The target is a ZP domain-containing protein from Nematocera, possibly a single domain of it. The site is a surface of β-strands and neighbouring loops.

Target sequence: MKTGRDDNTHVALKFMDSNERRVRETVYGREYTIKAELTQPNSTRDIRVRNCFAFSKRNTSIPLIDDRGCPLDNNIITRFRTNNDGTSSTAILKSMFKFPEGSEVHLQCDVVACRAGSTCPAEATCTGDASAYTKSGRALGQTDEGVMLAATTVFVLDPADAPRE

Starting binder, 67 residues: GELIFIAGFVIRIEGDPPSISLLRPPGMSEEEFRERLRRVKAGVPEELRDRPELREEILRVLDFRLR

The binder's third strand pairs with target Val147, Leu149 and Ala151, while its second helix lies against target Phe53, Phe55 and His106. Every structure here, like every gain, loss or tie, is computed rather than measured. Each mutant is made from and compared with the incumbent, the best design so far.

Problem. Binder Glu14, in the second strand, rests against target Thr39. Good or bad for binding: asparagine in place of Glu14?

Solution. Bad, by prediction. Asn14 only grazes target Thr39 and its neighbours, probably because it is too short to pack there.

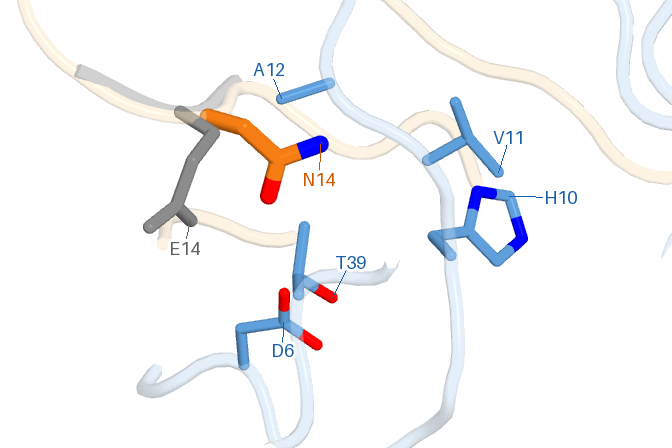
Asparagine (orange) in place of Glu14 (gray), with target His10, Ala12 and Thr39 in blue. Throughout, dashed lines are the polar contacts of just the one model drawn; the text follows the consensus of the predictions, so the two can differ.

Problem. Binder Arg65, in the second helix, forms a salt bridge with target Asp110 and touches Leu149. True or false: tyrosine in place of Arg65 strengthens binding.

Solution. False; predicted binding weakens. Tyrosine still touches target Leu149, but losing the charge pair apparently outweighs new contacts along the binder's strands.

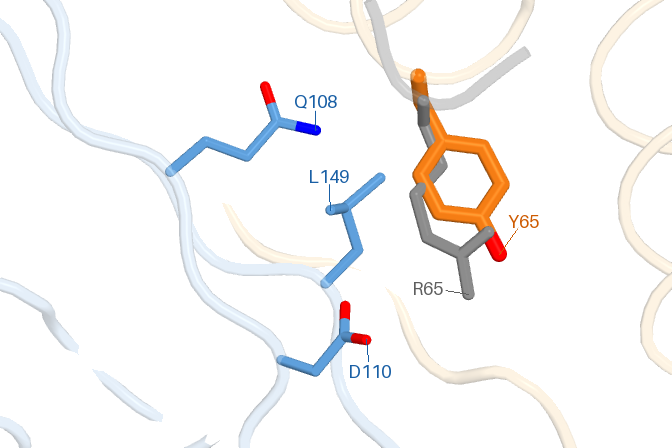
Tyrosine in place of Arg65, with target Gln108, Asp110 and Leu149.

Problem. Binder loop residue Pro17 lies along target Arg22 to Arg24, and helical Phe64 meets target Phe53, Phe55 and Ser61. Claim: aspartate in place of Pro17 with asparagine in place of Phe64 leaves binding about equal. True or false?

Solution. False; modelled binding is far worse. Asp17 pairs with target Arg22, while Asn64 hydrogen-bonds to target Gln108 but leaves Phe53 and Ser61. Polar gains may not repay lost packing, though neither replacement is isolated.

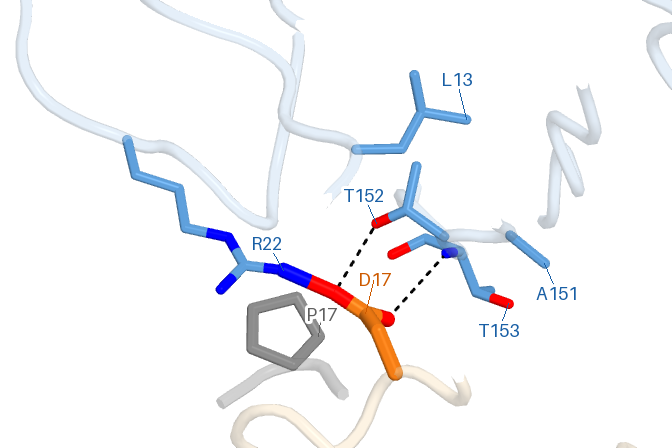
Aspartate in place of Pro17, the old binder overlaid on the new pose, with target Arg22 and Thr152.

Problem. Binder Leu23, in the third strand, touches target Gly146 and Met148; Glu30, in the binder's first helix, has no steady contact. Do isoleucine in place of Leu23 and arginine in place of Glu30 make the binder stick better?

Solution. No, predicted binding is much worse. The mutant cannot be placed reliably, so contacts offer no explanation.

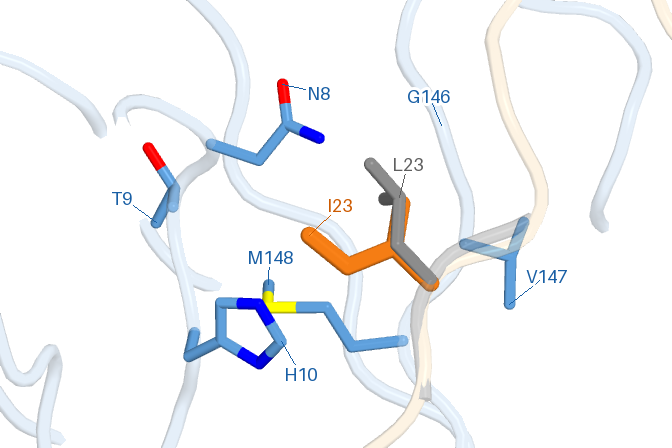
Isoleucine in place of Leu23, with target Gly146 and Met148.

Problem. Binder Leu23 still meets target Gly146 and Met148, while Glu56, in the second helix, has no regular partner. Good or bad: phenylalanine in place of Leu23 with serine in place of Glu56?

Solution. Very bad, as computed. Phe23 keeps leucine's partners and Ser56 finds none. Binder Val61 loses its backbone hydrogen bond to target Gln108, but which replacement is responsible is unclear.

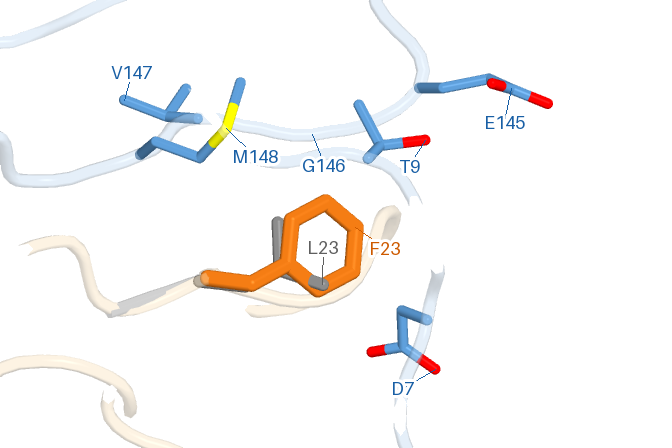
Phenylalanine in place of Leu23, with target Gly146 and Met148.

Problem. Binder Glu30 makes no lasting target contact. True or false: histidine in place of Glu30, alone, strengthens binding.

Solution. False; predicted binding falls sharply. His30 has no steady partner either, so the contacts leave this unexplained.

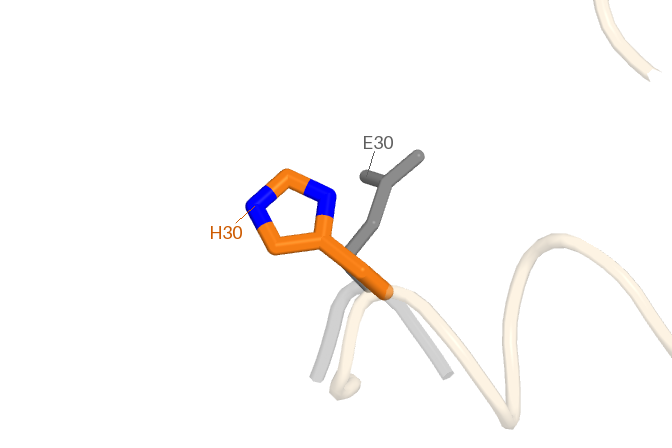
Histidine in place of Glu30, with no target residue near enough to draw.

Problem. Binder Arg60, in the second helix, lies against target Phe55, Lys57 and His106. Claim: a mutant with aspartate in place of Arg60 binds about as well as the incumbent. True or false?

Solution. False; it is predicted to bind better and becomes the incumbent. Asp60 hydrogen-bonds to target His106 and still touches Lys57. An acid plausibly suits that lysine better, despite nearby target Glu104 and the loss of binder Arg65's salt bridge.

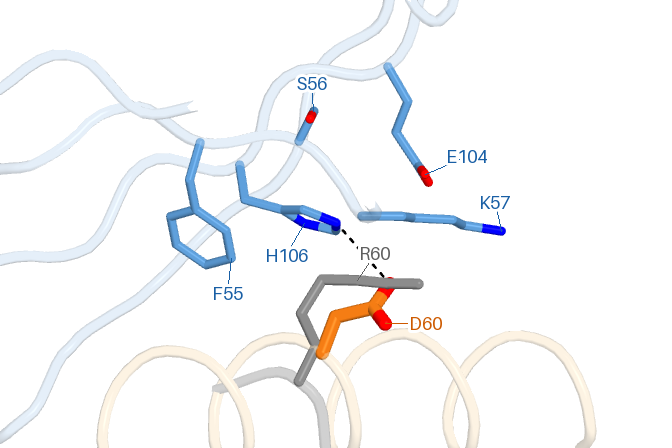
Aspartate in place of Arg60, with target Lys57, Glu104 and His106.

Problem. Binder loop residue Pro18 hydrogen-bonds through its backbone to target Thr152. In your view, does threonine in place of Pro18 improve binding?

Solution. No, modelled binding is far worse. The bond survives, but packing against target Leu13 and Thr153 is lost elsewhere. Proline's rigidity may hold the loop in a useful shape.

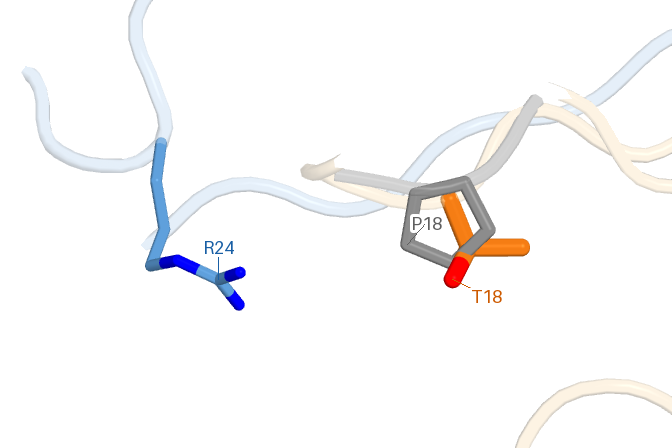
Threonine in place of Pro18, with target Arg24.

Problem. Binder Leu22, in the third strand, pairs backbone to backbone with target Leu149. Good or bad: methionine in place of Leu22?

Solution. Good, by prediction, and Met22 is carried forward. The pairing persists, binder Phe33 now reaches target Leu149, and binder Arg65 regains target Asp110. Flexible methionine may let its neighbours settle more closely.

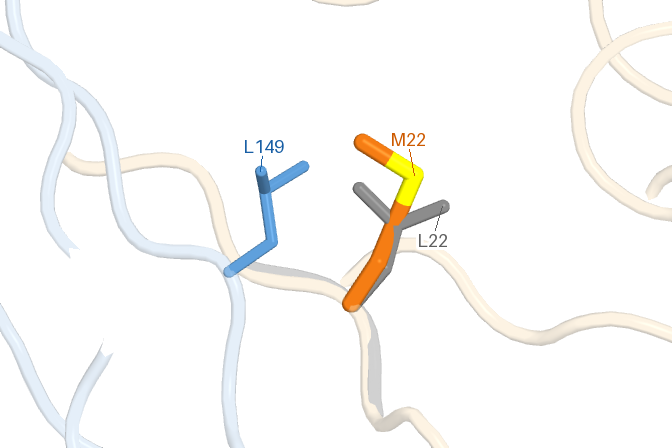
Methionine in place of Leu22, with target Leu149.

Problem. Binder Pro17 lines target Arg22 to Arg24, and binder Asp60 engages target Lys57 and His106. True or false: aspartate in place of Pro17 with leucine in place of Asp60 strengthens binding.

Solution. False; computed binding weakens. Asp17 forms a salt bridge with target Arg24 but gives up Arg22 and Val23, while Leu60 loses target His106. Either loss could account for the decline.

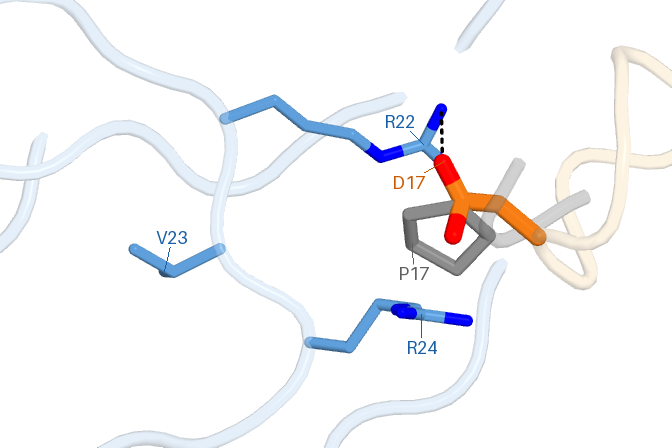
Aspartate in place of Pro17, with target Arg22, Val23 and Arg24.

Problem. Binder Arg24, in the third strand, touches target Val147 and pairs with its backbone. Claim: tryptophan in place of Arg24 leaves binding about equal. True or false?

Solution. False; the mutant is expected to bind far worse. Trp24 meets target Leu140 and Leu149, the backbone pairing with Val147 disappears, and the binder shifts. Arginine may help keep the binder positioned.

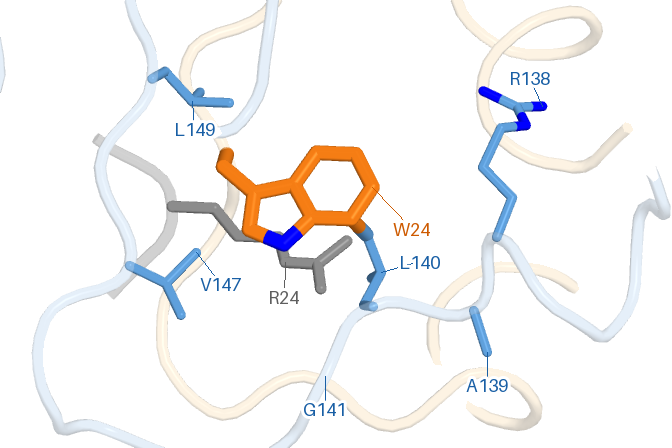
Tryptophan in place of binder Arg24, with target Leu140, Val147 and Leu149.

Problem. In the incumbent, loop residue Asp16 only brushes target Arg22. Does arginine in place of Asp16 make the binder stick better?

Solution. No, predicted binding is much weaker. Arg16 is similarly peripheral, yet the second helix loses hydrogen bonds to target His106 and Gln108. Charge repulsion is a possible cause, since Asp16 pairs with target Arg24 in the starting design.

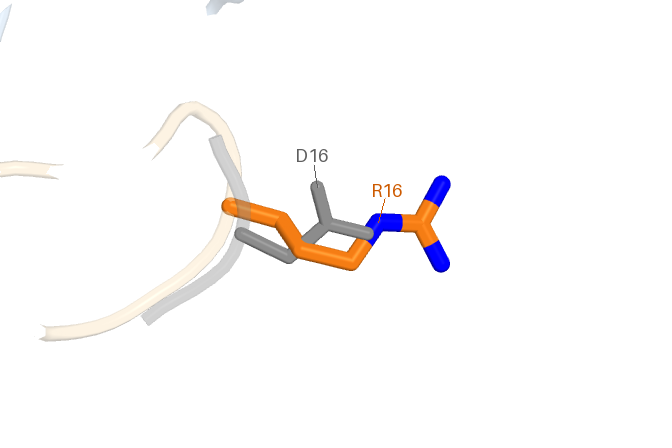
Arginine in place of Asp16, with no target residue within drawing range.

Problem. In the binder's second strand, Arg12 pairs with target Asp6 and touches His10, while binder Glu14 meets target Ala12 and Thr39. Good or bad: glutamate in place of Arg12 with glutamine in place of Glu14?

Solution. Neither, as computed, so the incumbent stays. Glu12 hydrogen-bonds to target Thr39 and Gln14 to target Arg22, perhaps offsetting the lost salt bridge.

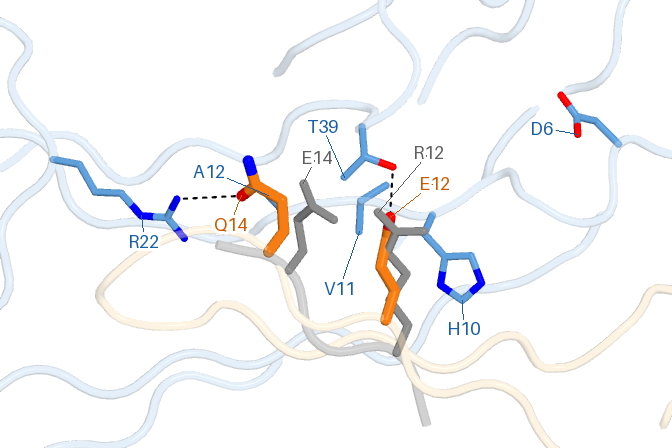
Glutamate in place of Arg12 and glutamine in place of Glu14, with target Asp6, His10, Arg22 and Thr39.

Problem. Binder Arg24 retains its pairing with target Val147. True or false: phenylalanine in place of Arg24 strengthens binding.

Solution. False; predicted binding drops steeply. No trustworthy arrangement emerges, so there are no contacts to interpret, though this too fits a positioning role for arginine.

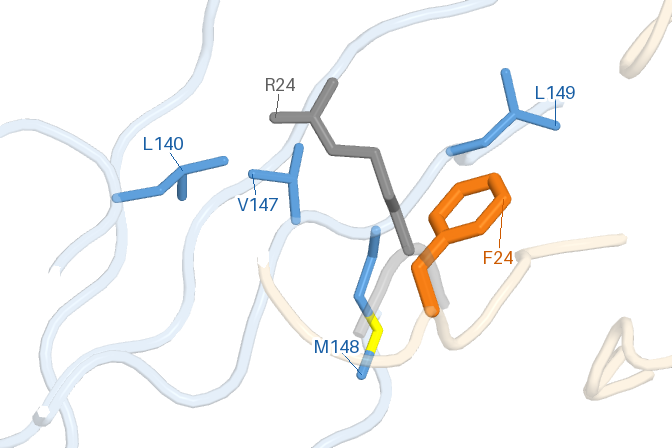
Phenylalanine in place of binder Arg24, overlaid on the earlier pose, with target Leu140, Val147 and Leu149.

Problem. Binder Ser21, in the third strand, skims target His10, Val11, Leu149 and Ala150; Glu57, in the second helix, hydrogen-bonds to target Thr153. Claim: tryptophan in place of Ser21 with histidine in place of Glu57 matches the incumbent. True or false?

Solution. False; modelled binding is far worse. Trp21 presses against target His10, Val11, Met148 and Ala150, and His57 bonds to target His106 and Thr153. These richer contacts do not explain the loss, a reminder that touching more need not mean fitting better.

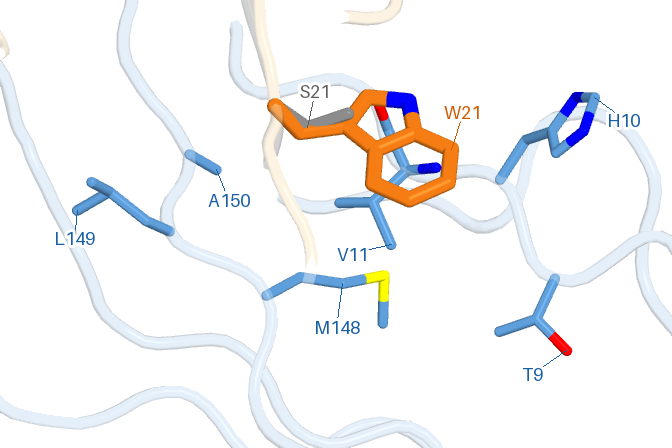
Tryptophan in place of Ser21, with target His10, Val11, Met148 and Ala150.

Problem. Binder Phe64 sits against target Phe53, Phe55 and Ser61. Would you expect leucine in place of Phe64 to improve binding?

Solution. No, computed binding is much worse. Leucine reaches both target phenylalanines and Gln108 but leaves Ser61, and binder Asp60 loses its hydrogen bond. This patch seems to prefer an aromatic ring, consistent with the earlier Asn64 mutant.

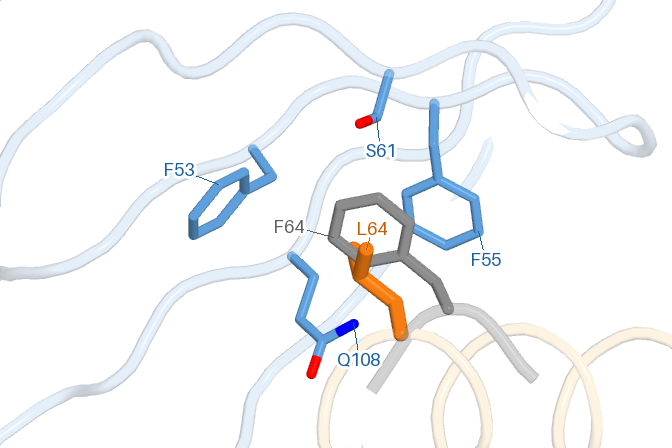
Leucine in place of Phe64, with target Phe53, Phe55, Ser61 and Gln108.

Problem. Binder Ser19, in the third strand, touches target Ala12 and bonds to Leu13's backbone. Val61, in the second helix, touches target Ala151 and bonds through its backbone to Gln108. Good or bad: threonine in place of Ser19 with isoleucine in place of Val61?

Solution. Good, by prediction, and both are kept. Their old contacts remain, and Thr19 adds packing against target Leu13 and a hydrogen bond to Arg22. Each side chain gains a carbon, perhaps giving a snugger fit, but neither can take sole credit.

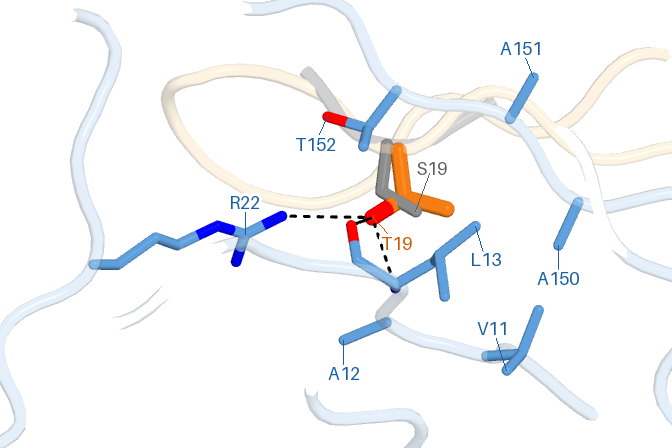
Threonine in place of Ser19, with target Ala12, Leu13 and Arg22.

Problem. Binder Arg24 touches and pairs with target Val147 in this incumbent too. True or false: methionine in place of Arg24 strengthens binding.

Solution. False; predicted binding is far weaker. Met24 keeps both interactions, yet the binder shifts and loses links to target Arg22 and Lys57. All the replacements tried here are uncharged, suggesting that arginine's charged tip matters, although no steady partner for it appears.

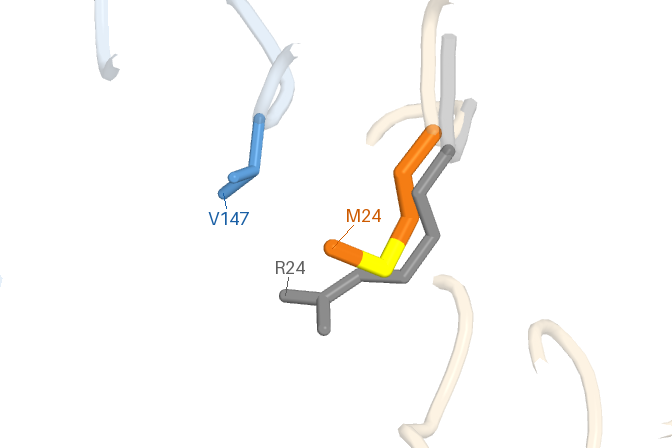
Methionine in place of binder Arg24, with target Val147.

The best design overall carries Thr19, Met22, Asp60 and Ile61. It is predicted to bind far better than the start, with a confidently modelled interface.

Final sequence: GELIFIAGFVIRIEGDPPTISMLRPPGMSEEEFRERLRRVKAGVPEELRDRPELREEILDILDFRLR

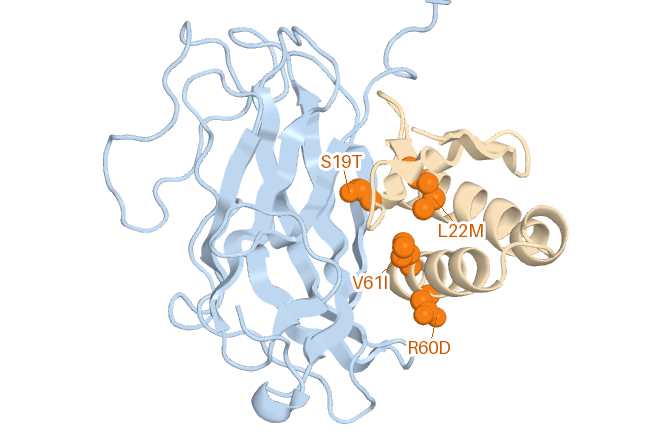
The final complex, with the target pale blue, the binder pale orange and side chains that differ from the start as orange spheres.

The predictions favor a binder whose backbone at positions 20, 22 and 24 pairs with target Ala151, Leu149 and Val147, with methionine at 22 and arginine at 24. On the second helix, they favor aspartate at 60 beside target Lys57 and His106, phenylalanine at 64 against target Phe53 and Phe55, and arginine at 65 for target Asp110. Slightly larger, branched side chains at binder positions 19 and 61 help as a pair, and the loop before the third strand fares best with Asp16, Pro17 and Pro18.

They disfavor hydrophobic replacements at binder position 24, arginine at 16, asparagine at 14, losing the ring at 64 and, although it lies outside the interface, replacing Glu30. Tryptophan at 21 and changes to Leu23 are also suspect, though each appears only alongside another replacement.